Scientist: The target is a bacterial KTSC domain-containing protein.

Target sequence: MQPYGNRSGISGVVAYEIGEDFVRAQFDGGETYRYSKKGVGARHLAELKRLAKLGEGLSTYISQHPEVRHGYDRDDPPG

Starting nanobody, numbered sequentially: EVQLVESGGGLVQPGGSLRLSCTTSTSISIFSRMGWYRQAPGKQRELVASIIKLGITYYADSMKGRFTISRDNARNTVFLEMNNLTTEDTAVYYCNAIRRLGPGDTDDYWGQGTQVTVSS

Predicted complex (target, then binder):
């Protein structure tokens, strides 16, 4: 996983991984969540990828969009 | 009910040092992140330092080298050691704790604040 830039200094996201059809995010408690095209749709996935690379706004985006917040893959293998 | 209690504030001369403490009413292990914020009169509240569950720390640029955040899990306490204080460090200092329930789902807790005054 790559370190998240955390430009604000207050984000709960610490690391991310970008794949072909997913983004995986690691949070400040150590837990990881995978967001796939299947789970959140192409539009949300594209924005998650953009914000992960930017290092700002990723956690906020997830919290503000219920379909993203609840749309992470439940079958993700243990990180 | 989660409660955060700050202590250690007070009056100190420029160049002096203080150690702030924040004790939680629950096990500190339930929090994914803890930190210190401060607010001076007429200014917005700003991050001073934070520490996540794995022990990684973050400091605002203006505090680097002078302030140290740490935690004692056995005592359910997070500390802020402040050195080489100036009058610009005068503010109310707030303890903050974040309990993560999910990726976009947190409970945020704040203490009542402790006053730090740096004056001759």
């Amino acid at each position: 996983m790559q370190p998240y830039g955390n430009r604000s200094g207050i984000s709960g996201v610490v690391a991310y991984e970008i794949g072909e059809d997913f983004v995986r995010a690691q949070f400040d408690g150590g837990e990881t969540y995978r967001y796939s095209k299947k789970g959140v749709g192409a539009r949300h996935l594209a924005e998650l990828k953009r914000l992960a690379k930017l290092g700002e706004g990723l956690s906020t985006y997830i919290s503000q969009h219920p379909e993203v917040r609840h749309g992470y893959d439940r079958d993700d293998p243990p990180g | 009910e989660v409660q955060l209690v700050e202590s250690g504030g007070g009056l100190v001369q420029p160049g002096g040092s203080l150690r702030l403490s924040c004790t939680t009413s629950t096990s500190i292990s339930i929090f994914s992140r803890m930190g210190w914020y401060r607010q001076a009169p007429g200014k917005q509240r700003e991050l001073v330092a934070s520490i996540i569950k794995l022990g990684i720390t973050y400091y605002a640029d203006s505090m680097k080298g002078r302030f140290t955040i740490s935690r004692d899990n056995a005592r359910n306490t997070v500390f802020l050691e402040m050195n080489n204080l100036t009058t610009e460090d005068t503010a109310v200092y707030y303890c903050n704790a974040i309990r993560r329930l999910g990726p976009g789902d947190t409970d945020d807790y704040w203490g009542q604040g402790t006053q730090v005054t740096v004056s001759s």

Colleague: The structures and outcomes here all come from computation, and no affinity is measured.

Scientist: The binder's Y58, in CDR2, rests against target G9. Is the Y58F variant predicted to be a stronger or weaker binder than the starting design?

Colleague: Neither, about on par, so the starting design remains the running best. F58 still lies against G9, and binder K53 picks up a contact with target G29. The ring probably supplies the packing, with little help from the hydroxyl.

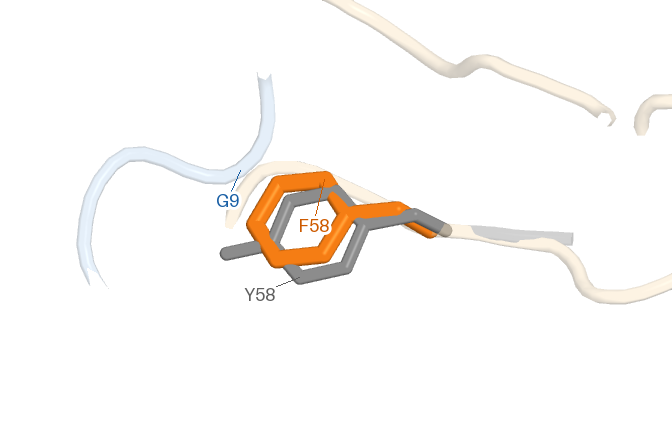
Y58F beside target G9, with the old side chain in gray, the new one in orange and target residues in blue. Here and below, any dashes link polar atoms that lie close in one sampled model; some don't hold up in repeat predictions, and the text doesn't count them.

Scientist: R100, in the binder's CDR3, packs against target F27 and forms a salt bridge with target D28. Is the interaction likely to be reinforced by R100W?

Colleague: No, likely undermined, and severely. The variant has no reliable docked structure. Tryptophan offers a broad surface for packing, but no positive charge to pair with D28, which may be the decisive loss.

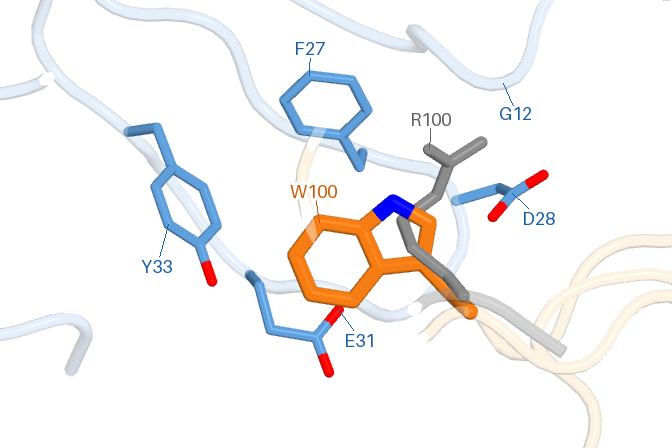
R100W with target G12, F27, D28, E31 and Y33.

Scientist: R100K+D105N keeps a positive charge at the position facing target F27 and D28, and neutralizes a CDR3 aspartate that has no steady target contact. Is it predicted to strengthen or weaken binding?

Colleague: Predicted to weaken it greatly, with no dependable pose. Lysine may be unable to match arginine's reach and flat guanidinium group, though D105N could also disturb the loop.

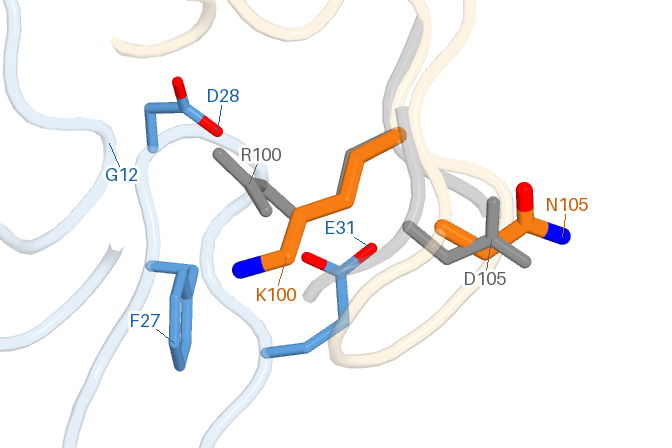
R100K+D105N laid onto the earlier design's pose, with target G12, F27, D28 and E31.

Scientist: In CDR1, the binder's S32 packs on target D28 and hydrogen-bonds to it. In CDR3, G102 only grazes target Y33. Compared with the running best, does S32G+G102K have improved predicted binding?

Colleague: No, it declines sharply, and the complex cannot be modelled with confidence. One substitution removes a side chain beside D28, while the other puts a long one where the loop may need glycine's flexibility. Either could be responsible.

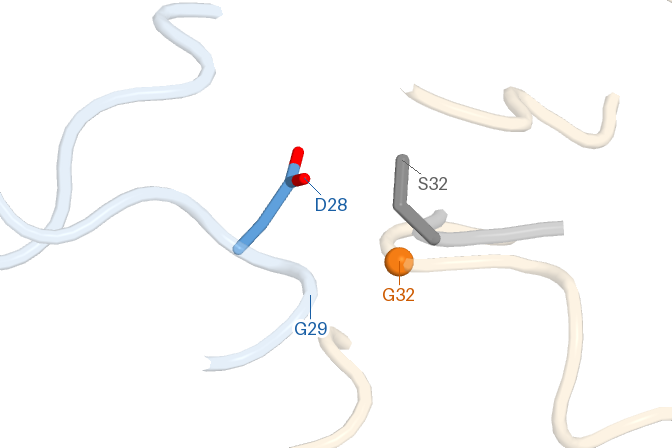
The S32G substitution with target D28 and G29.

Scientist: Two of the binder's CDR2 residues meet target G9: S50 brushes it and Y58 packs against it. Would the predictions prefer S50E+Y58V over the running best?

Colleague: No, the running best is predicted to bind far better. The variant finds no convincing placement. A glutamate could be costly next to a glycine that offers no countercharge, and valine covers less surface than a ring, but their effects are not separated.

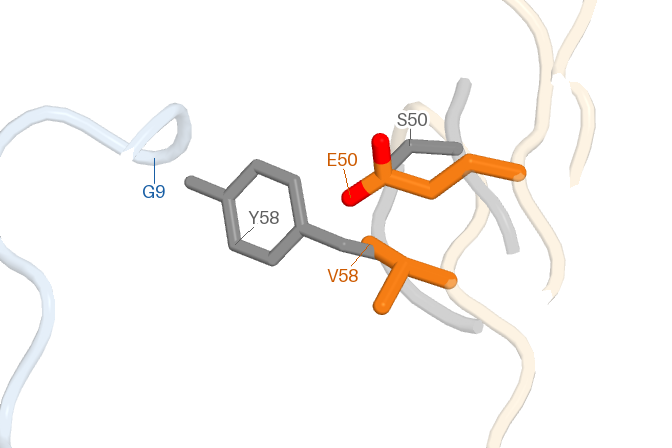
S50E+Y58V near target G9.

Scientist: The binder's P103 sits in CDR3 against three target aromatics, F27, Y33 and Y72, while R100 engages F27 and D28. Is the predicted effect of R100N+P103A on affinity positive, negative or null?

Colleague: Strongly negative, and no trustworthy pose emerges. Asparagine cannot form the salt bridge, and alanine lacks proline's rigid ring, so two neighboring anchors are probably weakened at once.

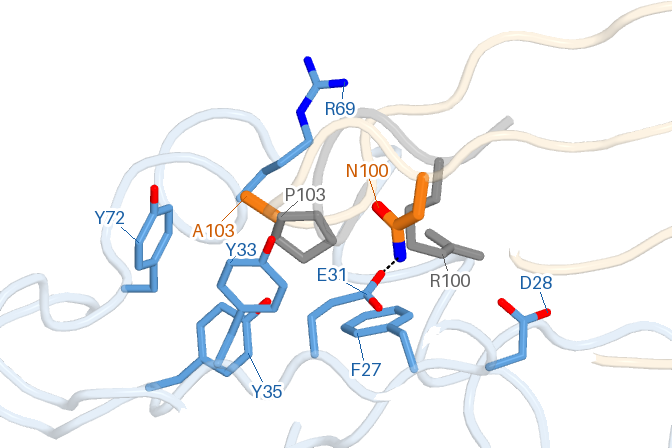
R100N+P103A with target F27, D28, E31, Y33, Y35, R69 and Y72.

Scientist: The binder's G104, in CDR3, just skims the target's helical residues I62, S63 and R69. Is G104T expected to be a stronger or weaker binder than the running best?

Colleague: Neither, about level, so it is not carried forward. T104 packs against all three, while binder S32 loses its hydrogen bond to target D28. There seems to be room for a side chain here, though the gain and loss may cancel.

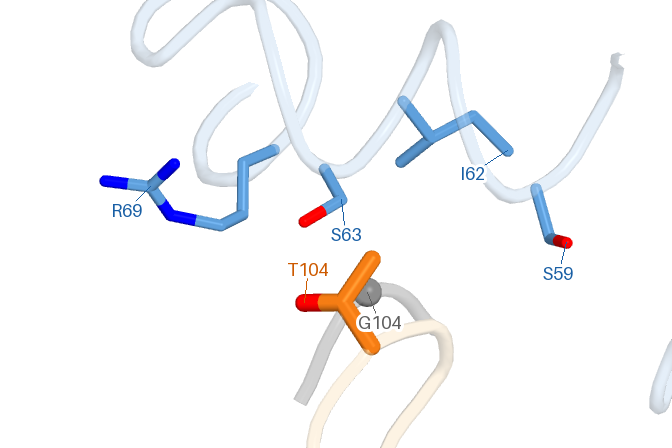
G104T with target S59, I62, S63 and R69.

Scientist: F31L+G104A places a methyl group at that same position beside the target's helices, and changes a CDR1 phenylalanine with no stable target contact. Is the interaction likely to be reinforced?

Colleague: Yes, likely reinforced, and this variant becomes the running best. A104 packs on target S63 and R69, and L31 still makes no steady contact. Binder K53 gains target G29, while S32 gives up its hydrogen bond to target D28. Alanine may fill a small gap and steady the loop, but F31L could contribute indirectly, so the credit goes to the pair.

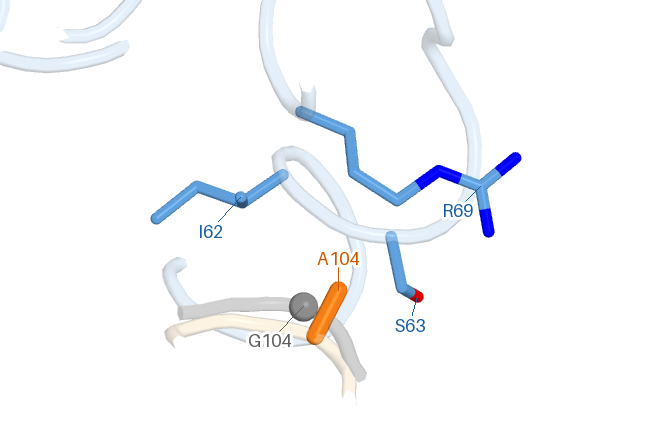
The G104A substitution with target I62, S63 and R69.

Scientist: On that new background, G102M+P103V replaces the binder glycine that grazes target Y33 and the proline that meets F27, Y33 and Y72. Is it predicted to strengthen or weaken binding?

Colleague: Predicted to weaken it greatly, leaving the binding mode uncertain. Both new residues are hydrophobic, but glycine and proline have unusual backbone preferences, and replacing them together may reshape the CDR3 tip.

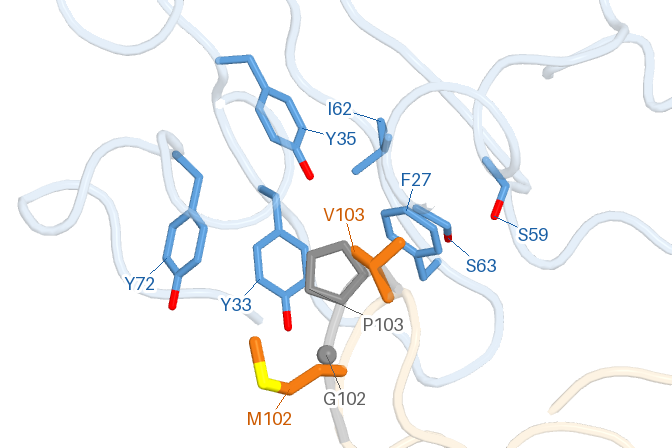
G102M+P103V with target F27, Y33, Y35, S59, I62, S63 and Y72.

Scientist: The binder's S32 now simply packs on target D28, and Y58 still covers target G9. Against the running best, does S32L+Y58H improve predicted binding?

Colleague: No, it falls a long way, with no credible pose. Leucine may crowd the charged D28, and histidine offers G9 a smaller, more polar ring. The pair does not show which matters more.

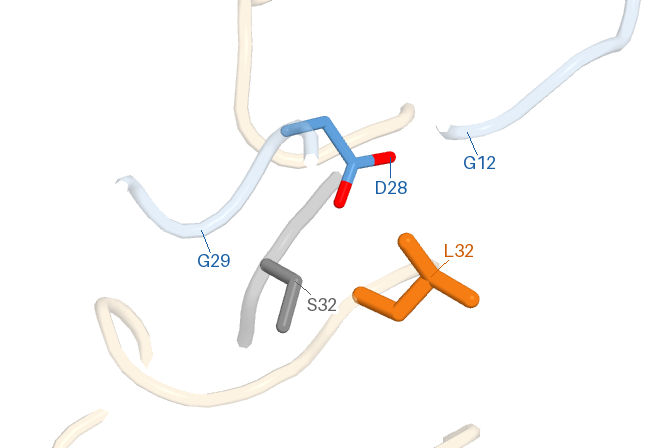
The S32L substitution with target G12, D28 and G29.

Scientist: I52, in the binder's CDR2, touches target V14 and D28. Would I52T be preferred over the running best for engaging the target?

Colleague: Yes, it is predicted to bind better and becomes the running best, keeping F31L+G104A. T52 retains the contact with D28, while binder I56 takes over at V14. The framework residue L47 gains target G9, and binder R33 loses a hydrogen bond to the backbone of target S11. A smaller, more polar side chain probably suits the edge of an aspartate and lets its neighbors settle.

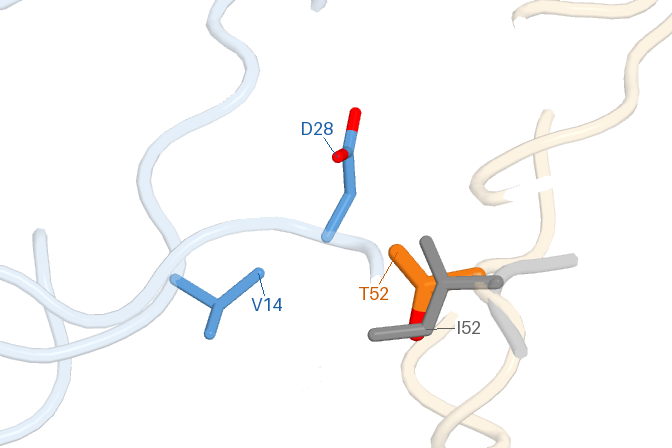
I52T with target V14 and D28.

Scientist: S32N+R100T changes two binder residues that touch target D28, with R100 also supplying a salt bridge and packing on target F27. Is the expected effect on affinity positive, negative or null?

Colleague: Heavily negative, and the docking is unreliable. Threonine is short and uncharged, so losing the arginine is a plausible cause, as in the other variants that replace it. S32N may add to the damage.

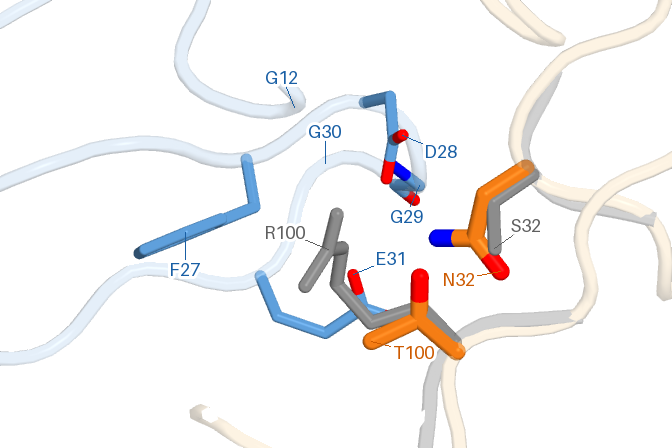
S32N+R100T laid onto the earlier design's pose, with target G12, F27, D28, G29, G30 and E31.

Scientist: In the binder's CDR3, L101 has no consistent target contact and G102 lightly touches target Y33. Is L101F+G102Y predicted to be a stronger or weaker binder than the running best?

Colleague: Much weaker. Y102 packs on target R69 and Y72 and hydrogen-bonds to the R69 backbone, while F101 makes no steady contact. Binder R33 regains its bond to the target S11 backbone, but P103 loses Y72. The new contacts alone would not suggest such a decline. Perhaps the tyrosine competes with the proline or strains the loop.

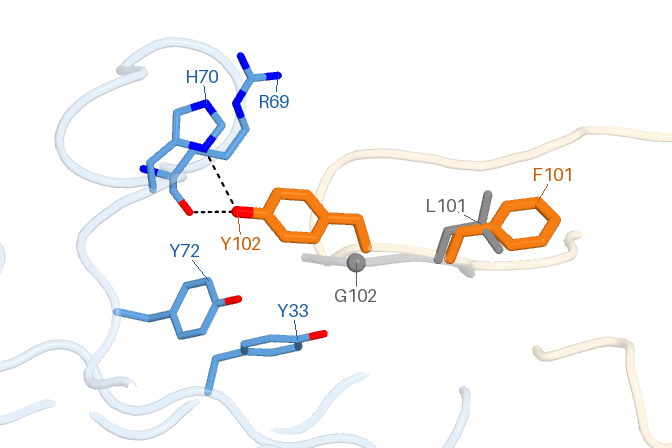
L101F+G102Y with target Y33, R69, H70 and Y72.

Scientist: Y58K+P103A removes the binder's ring over target G9 and its proline against target F27, Y33 and Y72. Is the interaction likely to be reinforced?

Colleague: No, likely badly undermined, and the pose shifts. K58 has no steady contact, and A103 keeps F27 and Y33 but trades Y72 for target I62. Binder S32 and R33 stop packing on target D28, and R33 loses its hydrogen bond to the target I10 backbone. New hydrogen bonds form from binder S32 to target E31 and from T52 to the D28 backbone, and binder L54 meets D28. These apparently cannot make up for the original fit.

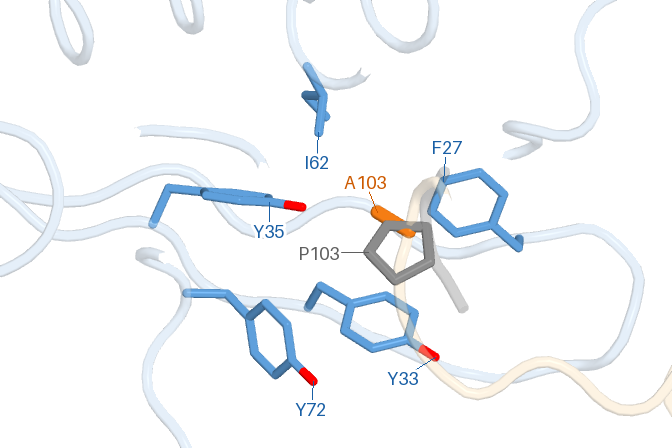
The P103A substitution with target F27, Y33, Y35, I62 and Y72.

Scientist: G102P changes only the binder glycine that brushes target Y33. Is it predicted to strengthen or weaken binding?

Colleague: Predicted to weaken it drastically, with no well-defined complex. So slight a contact hardly explains that. More likely the loop needs a backbone shape that glycine allows and proline forbids, which would also fit the declines in variants carrying lysine, methionine or tyrosine here.

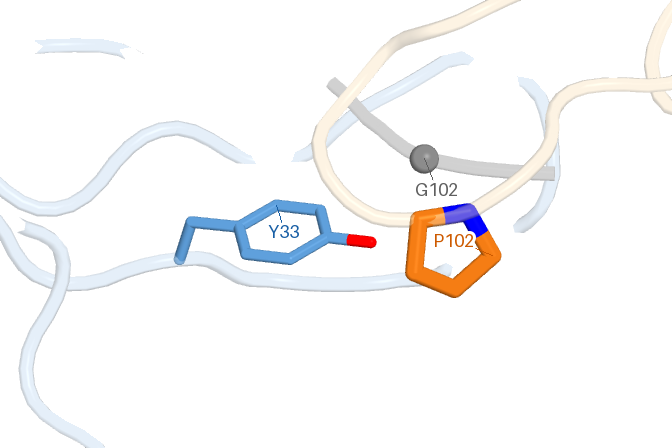
G102P beside target Y33.

Scientist: R33, in the binder's CDR1, packs on target D28, forms a salt bridge with it and hydrogen-bonds to the backbone of target I10. Compared with the running best, does R33K have improved predicted binding?

Colleague: No, it declines. K33 keeps only the salt bridge. The binder also loses packing between S32 and target D28, L47 and target G9, and I56 and target V14. In exchange, its S32 hydrogen-bonds to target E31, T52 bonds to the D28 backbone, and L54 packs on D28. Charge alone seems insufficient, probably because arginine's branched tip can hold two parts of the target together.

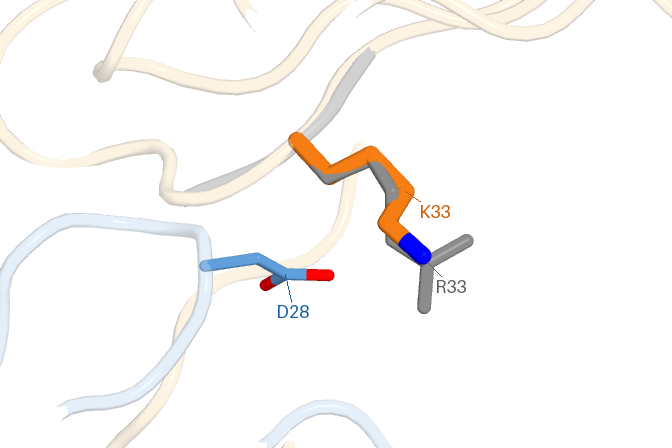
R33K with target D28, showing the old binder laid onto the new pose.

Scientist: The binder's T52 lies against target D28, and Y58 against target G9. Would the predictions prefer T52L+Y58V over the running best?

Colleague: No, the running best is expected to bind better. L52 touches both D28 and target V14, and V58 still reaches G9. Binder R33 adds a hydrogen bond to the target S11 backbone, and L47 adds packing on target I10. Despite these additions, leucine may bring back the nonpolar bulk that isoleucine placed beside D28, though Y58V complicates the comparison.

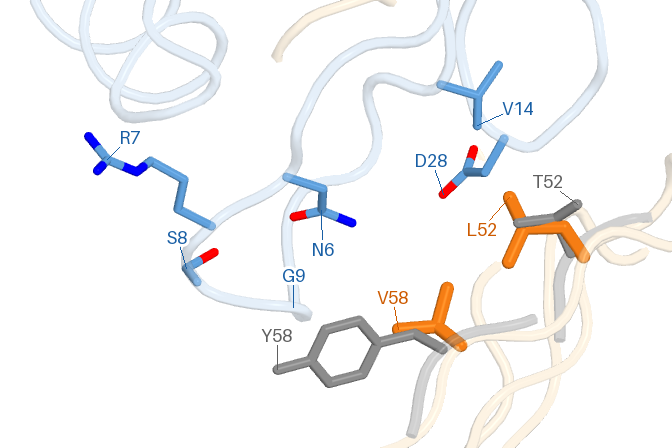
T52L+Y58V with target N6, R7, S8, G9, V14 and D28.

Scientist: T52L alone replaces the binder threonine against target D28 and leaves Y58 in place. Is its predicted effect on affinity positive, negative or null?

Colleague: Strongly negative, a larger decline than with Y58V included. L52 again touches target V14 and D28, and binder R33 and L47 make the same gains, but Y58 comes away from target G9. Leucine itself therefore looks unfavorable. It may nudge CDR2 into a position that valine at 58 accommodates more easily than tyrosine.

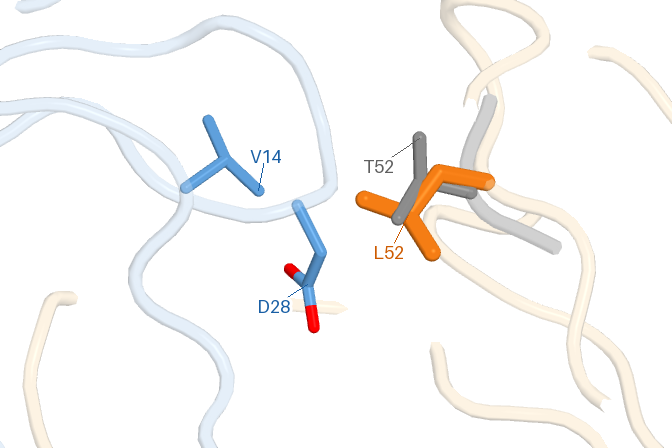
T52L with target V14 and D28.

Scientist: Which design comes out best overall?

Colleague: The one carrying F31L+I52T+G104A. It is predicted to bind far better than the starting nanobody, and its interface is modelled with confidence.

Final sequence: EVQLVESGGGLVQPGGSLRLSCTTSTSISILSRMGWYRQAPGKQRELVASITKLGITYYADSMKGRFTISRDNARNTVFLEMNNLTTEDTAVYYCNAIRRLGPADTDDYWGQGTQVTVSS

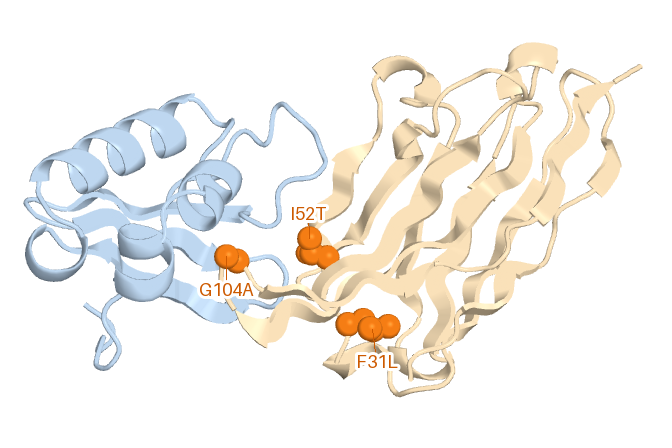
The whole final complex, with the target in pale blue, the binder in pale orange and the side chains that differ from the start as orange spheres.

Scientist: What does this target want from a binder?

Colleague: The predictions favor two binder arginines around target D28: R33, which also holds the target I10 backbone, and R100, which also packs on target F27. Lysine falls short at 33, and every variant replacing R100 fares much worse. Beside D28, they favor small polar binder residues, threonine at 52 and serine at 32, although 32 is only changed in pairs.

At the CDR3 tip, they favor glycine at 102 and proline at 103, with the proline against target F27, Y33 and Y72. Alanine at 104, alongside F31L, suits target S63 and R69. Over target G9, tyrosine and phenylalanine do about equally well at binder position 58. Binder L47, K53, L54 and I56 complete the packing on target G9, G29, G30 and V14, respectively.

The predictions argue against replacing either arginine, putting leucine at 52, or altering the glycine-proline pair, even when a larger side chain adds contacts.